The target was the polymerase nucleotidyl transferase domain-containing protein from Bacillales.

Target sequence, possibly a single domain: MEPEHIDFFIFGSYLYSVNPNDVDLIVIYDSHIYNGTNIFYECFKLINLIEETLGLPVDVTYLSIDEEIETQFVKIVEAKSINDIFNIGINHCK

Starting antibody Fv, with heavy (HC) and light (LC) chains each numbered sequentially: VH: QVQLVQSGAEVKKPGASVKVSCKASGYNITDHGMHWVRQAPGQGLEWMGYILPRSGYAKYNEKFKGKATMTSDTSASTAYMELSSLRSDDTAVYYCARYDLEDDALSYWGQGTTVTVSS VL: DIVMTQSPSTLSASVGDRVTITCKASQSVYIFLAWYQQKPGKAPKLLISDATNLQSGVPSRFSGSGSGTEFTLTISSLQPDDFATYFCQQVVYKPLTFGQGTKLEIK

Predicted structure:
């Protein structure tokens, strides 16, 4: 199984509230390819597109693959892949 | 062709309120955030916040929370900004401007609305 | 708040001069910086987006450069139509913030 370069997940009130106040977004990136600075650059336009499309502010958490393996954050907050939610077809921030 | 046309100049007394309109044409206002920018006489540009007309969600610069209220009417293709409890230091030109994701910038501006607050 | 500091605040130059205006951010804004031109009594006009992208209809004598915390706007050969006030703006962190402006006066 090839490692993914950038993956996007949503969790929190957007998934289970009728009137959510925001979109909680998780960005998981390969730290061999990206760092904290360039991952923001790669994702900036997509994050803004999500905000404009949904009409809600987006709160972003960035995790490297290693950090996600250690914390299991996606599992703990029961996040769902953005592709499964929006049918956007996103491979990486661009 | 995209155009933003704002309501006319206003002269108000301290304590009053004013509602500035920004009518958009040439696009669907639900497709873009509408930002508001003020410029006090002889001063620079100051970002006040934006509204997302699709949802009615508004984000304010903390400086203007409680002072400004941003709304929209998508059926009228119009964004609004209301200023409450006017003071003399609210005297400024107020601009609406459309944010374009393609540019990461405020690509289209209204002509500005002068609000003058004097006793 | 991200402070955007422009220099100089006022610039006097002659037609044909090469003019450079600098914009410094208090922390990195990556490439997400815009330049606007404002003439007296008029709304600002977007000149350059994403630090370097010249907008349609803007003369090619205008160019932008920089990334991170330091950006420049250059006018390669100043024309009479270029006297105006110029503003930079970062669009990464809320509140969005403008530089204080640079007034360009033509001799």
């Amino acid at each position: 199984m090839e490692p993914e370069h950038i993956d996007f997940f949503i969790f929190g009130s957007y998934l289970y509230s009728v009137n959510p106040n925001d979109v909680d977004l998780i960005v998981i990136y390969d730290s061999h390819i990206y760092n904290g600075t360039n991952i923001f650059y790669e994702c900036f336009k997509l994050i803004n597109l999500i905000e404009e499309t949904l009409g809600l502010p987006v709160d972003v958490t960035y995790l490297s693959i290693d950090e996600e393996i250690e914390t299991q954050f996606v599992k703990i907050v029961e996040a769902k892949s953005i592709n499964d939610i929006f049918n956007i077809g996103i491979n990486h921030c661009k | 062709q995209v155009q933003l046309v704002q309501s006319g100049a206003e002269v108000k007394k301290p304590g009053a309120s004013v509602k500035v309109s920004c009518k958009a044409s040439g696009y669907n206002i639900t497709d873009h955030g509408m930002h508001w920018v003020r410029q006090a006489p002889g001063q620079g540009l100051e970002w006040m916040g934006y509204i997302l007309p699709r949802s009615g969600y508004a984000k304010y610069n903390e400086k203007f929370k409680g002072k400004a209220t941003m709304t929209s009417d998508t059926s009228a293709s119009t964004a609004y900004m209301e200023l409450s409890s006017l003071r003399s230091d609210d005297t400024a030109v107020y601009y609406c401007a459309r944010y374009d994701l393609e540019d990461d910038a405020l690509s289209y501006w209204g002509q500005g609305t002068t609000v003058t607050v004097s006793s | 708040d991200i402070v955007m500091t422009q220099s100089p605040s006022t610039l006097s130059a002659s037609v044909g001069d090469r003019v450079t205006i600098t914009c410094k951010a208090s922390q990195s804004v990556y490439i997400f910086l815009a330049w606007y031109q404002q003439k007296p009594g008029k709304a600002p006009k977007l000149l350059i987006s994403d630090a370097t992208n010249l907008q349609s209809g803007v003369p090619s004598r205008f160019s932008g450069s920089g990334s991170g915390t330091e950006f420049t706007l250059t006018i390669s050969s100043l024309q009479p139509d270029d006297f105006a006030t110029y503003f930079c703006q970062q669009v990464v962190y809320k509140p969005l913030t403008f530089g204080q402006g640079t007034k360009l006066e033509i001799k």

All structures and outcomes here were computer predictions, and none was checked by experiment.

## Mutant 1: HC Y50W/Y57A

In the starting design, our first baseline, HC Tyr50 hydrogen-bonded to target Glu51, and HC Tyr57 rested against target Pro57. With tryptophan and alanine in their places, the mutant was expected to be a weaker binder. The model could not place it reliably, so neither substitution could be singled out.

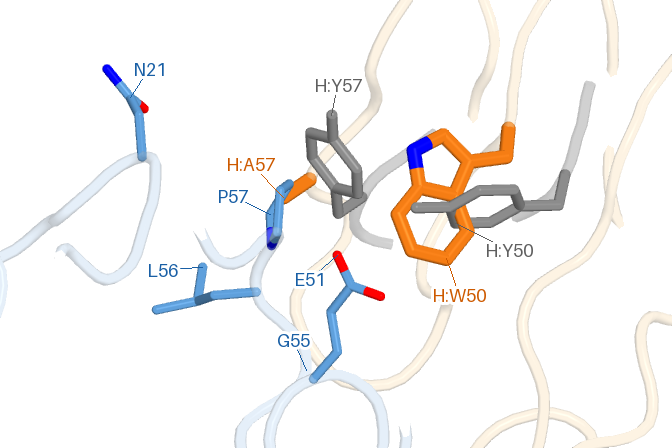
HC Y50W/Y57A near target Glu51 and Pro57, with old side chains gray, new ones orange and target residues blue. Only one of the repeated predictions is pictured each time, with dashes for its possible hydrogen bonds; the text follows the consensus of the predictions, so the two can differ.

## Mutant 2: LC Y30L/F32V

Over on the light chain, Tyr30 touched target Thr37, while Phe32 lay against target Tyr41 and Phe44. Making both aliphatic left the antibody less likely to bind, by the model. No dependable pose emerged, but smaller side chains may have covered this aromatic patch less well.

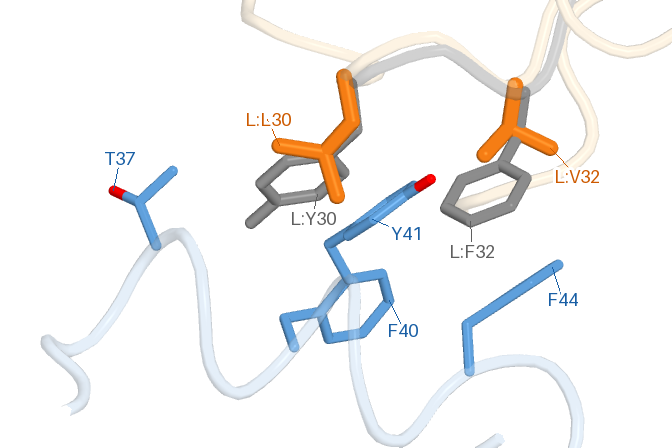
LC Y30L/F32V, overlaid on the baseline pose, beside target Thr37, Phe40, Tyr41 and Phe44.

## Mutant 3: HC Y57W/L101D

This pair changed HC Tyr57, the partner of target Pro57, and HC Leu101, which packed against target Asn48, Leu49 and Glu52 and made a backbone hydrogen bond to Lys45. Predicted binding stayed about the same.

The pose shifted, putting HC Trp57 against target Glu51, Glu52 and Gly55. HC Asp101 kept the backbone bond but lost the packing, so gains and losses may have balanced.

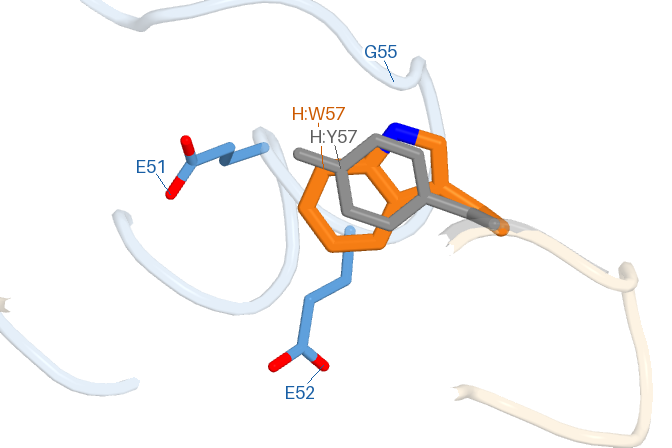
HC Y57W beside target Glu51, Glu52 and Gly55, with the old binder overlaid on the new pose.

## Mutant 4: HC L52E/L101V

Here HC Leu101, on the target helix, became valine, and HC Leu52, which contacted target Glu51 and Gly55, became glutamate. The model found this mutant about as likely to bind as the baseline.

HC Val101 sat against target Lys45, Asn48 and Glu52. The new glutamate touched target Glu52 and Gly55, but brought its negative charge close to the target's Glu51 and Glu52. A neutral pair could have hidden opposing effects.

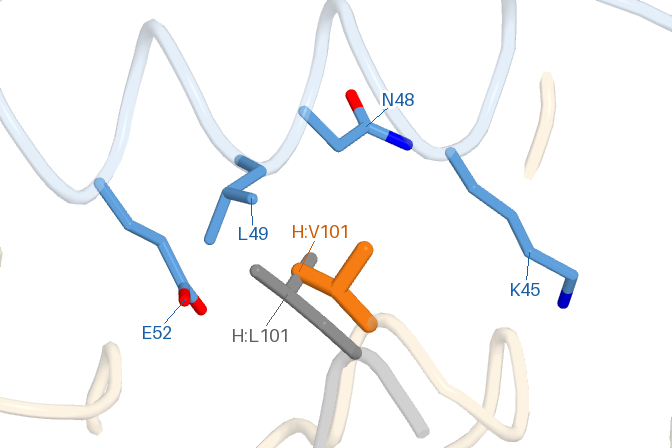
HC L101V with target Lys45, Asn48, Leu49 and Glu52.

## Mutant 5: LC D50K

LC Asp50 only grazed target Lys45, and this substitution reversed its charge. A weaker binder was expected. The pose was uncertain, although repulsion between the two lysines was a plausible cause.

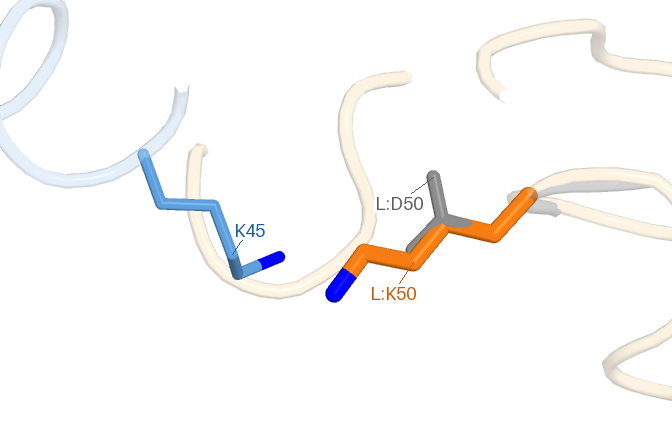
LC D50K, overlaid on the baseline pose, near target Lys45.

## Mutant 6: HC G33K / LC N53I

HC Gly33 hydrogen-bonded through its backbone to target Glu52, whereas LC Asn53 had no consistent partner. Substituting both made little difference to expected binding.

HC Lys33 formed a salt bridge with target Glu51, hydrogen-bonded to Asn48 and leaned on Glu52, while LC Ile53 stayed unengaged. However, HC Tyr50 and Leu52 both let go of target Glu51, perhaps offsetting the new contacts.

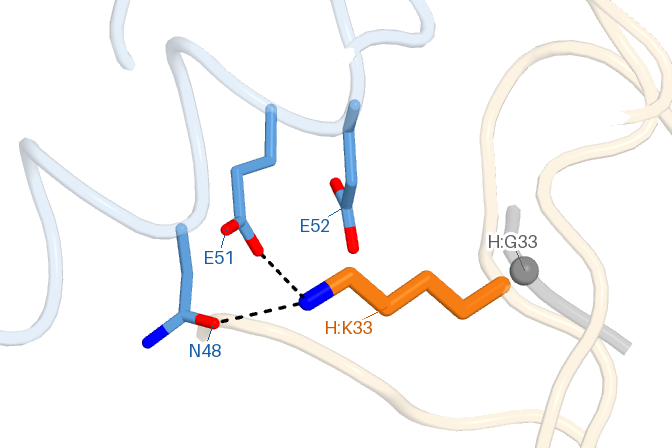
HC G33K with target Asn48, Glu51 and Glu52.

## Mutant 7: HC R54S

HC Arg54 lay against target Thr53 and hydrogen-bonded to its backbone. With serine there, the model judged binding less likely. It offered no trustworthy pose, but serine was probably too short to reach the same backbone.

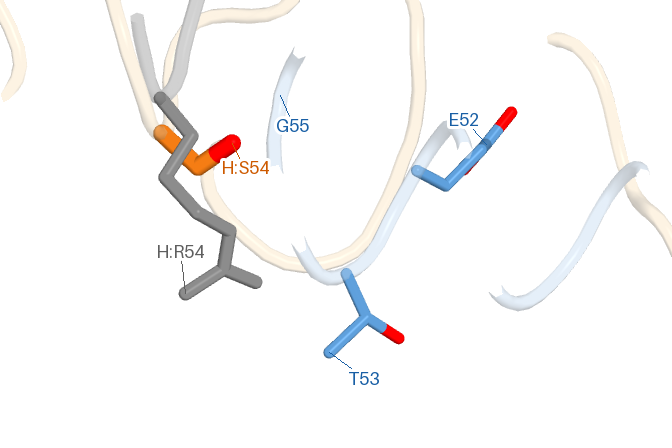
HC R54S near target Glu52, Thr53 and Gly55.

## Mutant 8: HC L101V

Valine now replaced HC Leu101 alone, at the site contacting target Lys45, Asn48, Leu49 and Glu52. This mutant was expected to be a much stronger binder, and it became the baseline.

HC Val101 packed against all four residues, though without the backbone bond, and LC Val91 gained contact with target Phe44. The shorter, branched side chain may have let the antibody settle better against the helix. By comparison, HC L52E had apparently cancelled this benefit in mutant 4, plausibly through charge repulsion.

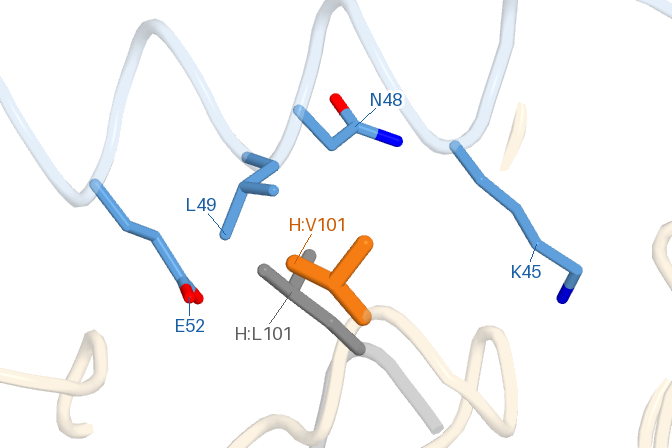
HC L101V among target Lys45, Asn48, Leu49 and Glu52.

## Mutant 9: HC T30L/L52Y

HC Thr30 brushed target Glu52, and HC Leu52 met target Glu51 and Gly55. The double mutant was expected to bind neither more strongly nor more weakly.

HC Leu30 found no stable contact. HC Tyr52 hydrogen-bonded to target Glu51 and extended its packing to target Glu52, which HC His32 also reached. These extra contacts brought no evident reward.

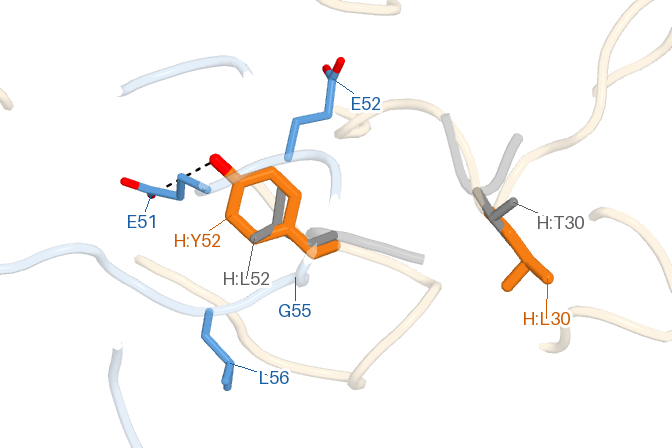
HC T30L/L52Y with target Glu51, Glu52, Gly55 and Leu56.

## Mutant 10: LC Y30F

In this baseline, LC Tyr30 contacted target Thr37, Phe40 and Tyr41. Removing its hydroxyl left the modelled likelihood of binding essentially unchanged. Phenylalanine retained target Thr37 and Phe40, suggesting that the hydroxyl contributed little.

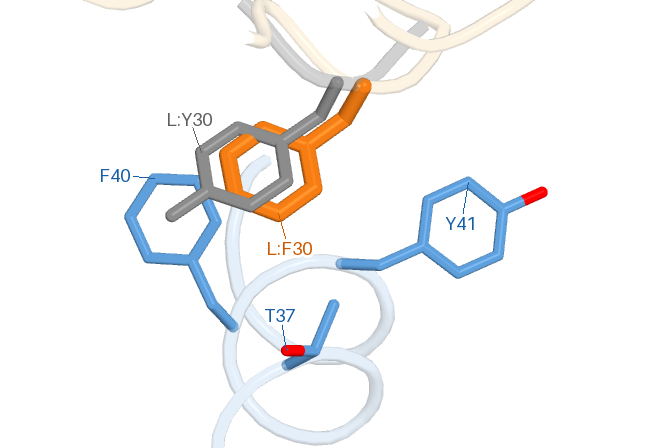
LC Y30F beside target Thr37, Phe40 and Tyr41.

## Mutant 11: HC Y99F/D104G

HC Tyr99 lightly touched target Phe44, Asn48 and Glu52. HC Asp104 packed against target Phe44 and Lys45, forming a salt bridge with the lysine. Changing both gave what was expected to be a weaker binder.

HC Phe99 only skimmed target Glu52, and HC Gly104 hardly reached target Lys45. The lost contacts, the missing hydroxyl or a more flexible loop could each have contributed.

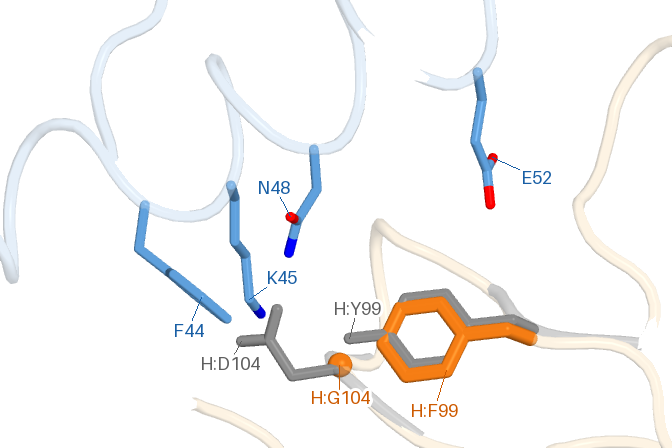
HC Y99F/D104G with target Phe44, Lys45, Asn48 and Glu52.

## Mutant 12: HC D31N

HC Asp31, in marginal contact with target Glu52, was exchanged for its neutral amide. By the model, binding was about as likely as before. Asparagine was just as peripheral, which probably explained why the charge mattered so little.

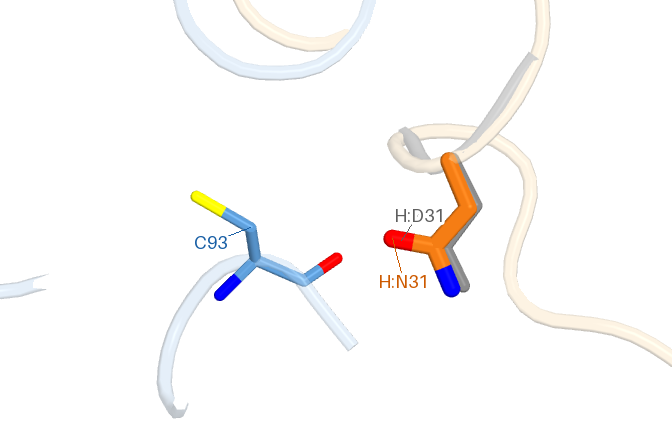
HC D31N shown with target Cys93.

## Mutant 13: HC Y57R/D104H

These substitutions replaced the HC Tyr57 ring on target Pro57 and the HC Asp104 carboxylate at target Lys45. The mutant was far less likely to bind, according to the model.

HC Arg57 hydrogen-bonded to the backbone of target Asn19 and Pro20 and touched Leu56, while HC His104 kept only target Phe44. Target Lys45 also lost a salt bridge with LC Asp50, and traded its backbone bond with HC Glu102 for a salt bridge. New bonds, including one from HC Tyr99 to target Asn48, apparently could not make up for these disruptions.

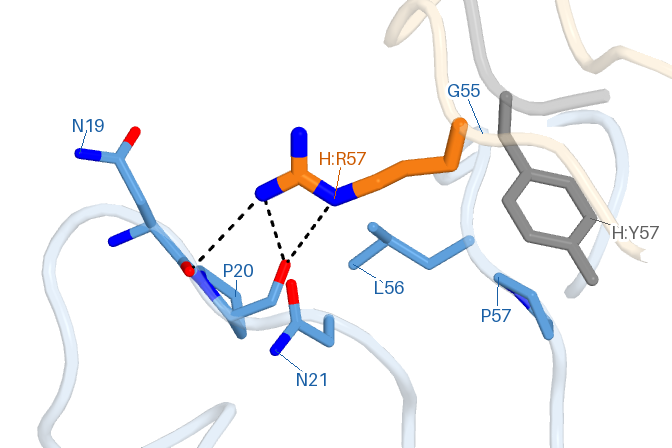
HC Y57R near target Asn19, Pro20, Leu56 and Pro57.

## Mutant 14: HC Y57F/D104W

The same positions, facing target Pro57 and target Phe44 and Lys45, now received phenylalanine and tryptophan. The prediction was a much weaker binder, with no reliable pose. Since phenylalanine preserved the ring, crowding by tryptophan seemed the likelier cause, though it was not tested alone.

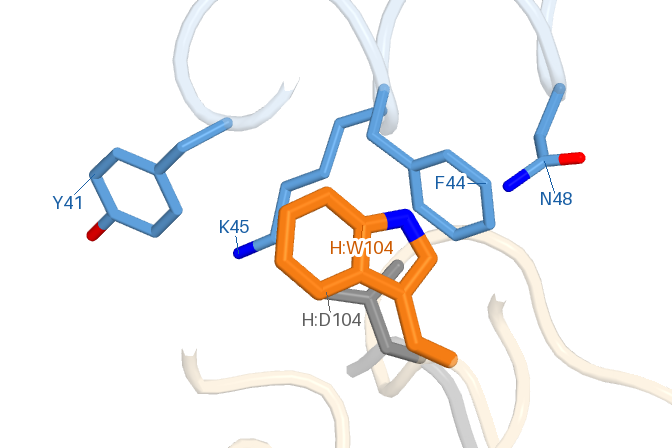
HC D104W with target Tyr41, Phe44, Lys45 and Asn48.

## Mutant 15: HC R54Y/Y99R

HC Arg54 hydrogen-bonded to the backbone of target Glu52 and Thr53, while HC Tyr99 made only glancing contacts. Swapping their residue types lowered the modelled chance of binding.

HC Tyr54 lay on target Leu54 and Gly55 without those bonds. HC Arg99 gained a salt bridge to target Glu52, but HC Val101 lost that residue, and light-chain packing on target Tyr41 and Phe44 thinned. As in mutant 7, losing the arginine's backbone bonding may have been costly.

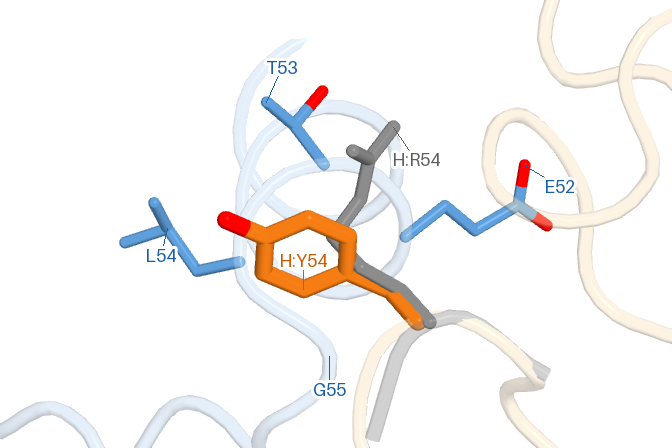
HC R54Y beside target Glu52, Thr53, Leu54 and Gly55.

## Mutant 16: HC S55T/D104S

HC Ser55 touched target Gly55 and hydrogen-bonded to its backbone, while HC Asp104 held target Phe44 and Lys45. With threonine and serine in their places, the antibody was expected to be a stronger binder, and both substitutions joined the baseline.

HC Thr55 preserved its predecessor's contacts. HC Ser104 gave up the salt bridge and scarcely met the target, while LC Phe32 gained packing on target Lys45. That bridge was evidently dispensable here. Threonine may have steadied its loop, or serine may have made room, but their effects were not separated.

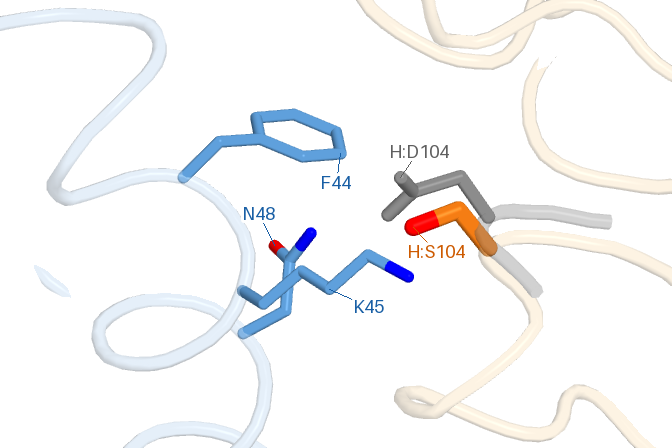
HC D104S with target Phe44, Lys45 and Asn48.

## Mutant 17: HC T55N / LC D50S

HC Thr55 bonded to the backbone of target Gly55, and LC Asp50 formed a salt bridge with target Lys45. Replacing both made binding far less likely in the model.

HC Asn55 redirected its hydrogen bond to the backbone of target Leu54, HC Leu52 lost target Leu56, and LC Ser50 could not maintain the bridge. Together with mutant 5, this suggested that the acid mattered, although asparagine may have shared the blame.

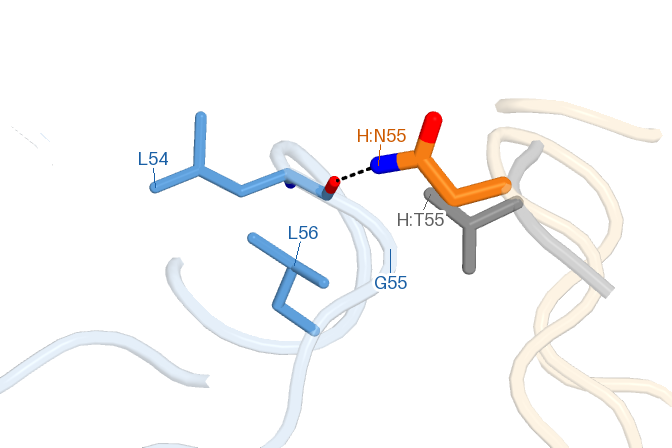
HC T55N near target Leu54, Gly55 and Leu56.

## Mutant 18: HC G33F / LC Y30D

HC Gly33 offered a backbone hydrogen bond to target Glu52, and LC Tyr30 rested on target Phe40 and Tyr41. The pair of substitutions was expected to give a stronger binder, and both were kept.

HC Phe33 packed against target Glu51 and Glu52, while HC Tyr50 and Leu52 released Glu51. LC Asp30 still touched target Tyr41, LC Ser28 gained a backbone hydrogen bond to that tyrosine, and LC Val92 reached target Tyr41 and Phe44. The benefit could have come from filling space beside the helix, from a closer light-chain fit, or from both.

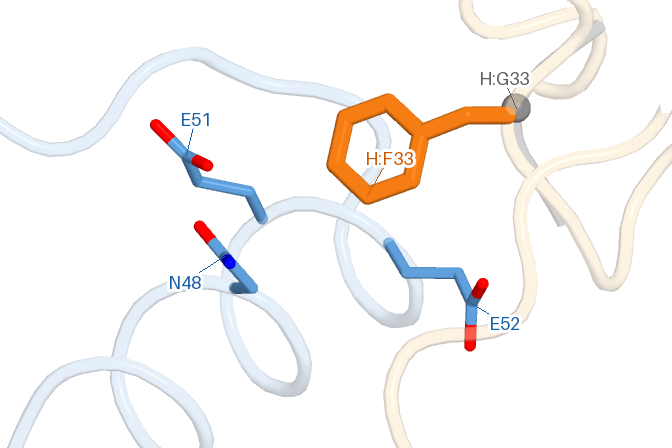
HC G33F with target Asn48, Glu51 and Glu52.

## The resulting design and its interface

The best design overall was mutant 18, carrying HC G33F/S55T/L101V/D104S and LC Y30D. It was expected to be a much stronger binder than the start, and its interface was predicted with confidence.

Its sequence: VH: QVQLVQSGAEVKKPGASVKVSCKASGYNITDHFMHWVRQAPGQGLEWMGYILPRTGYAKYNEKFKGKATMTSDTSASTAYMELSSLRSDDTAVYYCARYDVEDSALSYWGQGTTVTVSS VL: DIVMTQSPSTLSASVGDRVTITCKASQSVDIFLAWYQQKPGKAPKLLISDATNLQSGVPSRFSGSGSGTEFTLTISSLQPDDFATYFCQQVVYKPLTFGQGTKLEIK

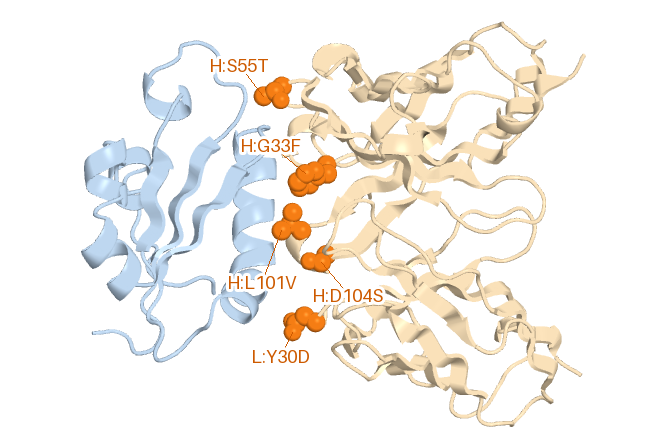
The whole final complex, with the target pale blue, the binder pale orange and side chains that differ from the start as orange spheres.

So what did this target want? Along its helix from Lys45 to Glu52, the predictions favored a compact hydrophobic residue at HC 101, where valine was the only substitution shown to help by itself. Phenylalanine at HC 33 fitted alongside as part of a favorable pair. Target Lys45 was best served by an acid at LC 50 and a backbone bond from HC Glu102, while a small serine sufficed at HC 104.

From target Thr53 to Pro57, the predictions favored hydrogen bonds to the backbone from HC Arg54 and Thr55, flanked by packing from HC Leu52 and a ring at HC 57. The target's aromatic Phe40, Tyr41 and Phe44 were covered by LC Phe32, Val92 and Tyr93, so LC 30 did not need a ring.

The model argued against lysine at LC 50, glutamate at HC 52 and the loss of HC Arg54. On the less direct evidence of paired substitutions, it also disfavored glycine or bulky rings at HC 104, and shrinking LC Phe32 or HC Tyr57.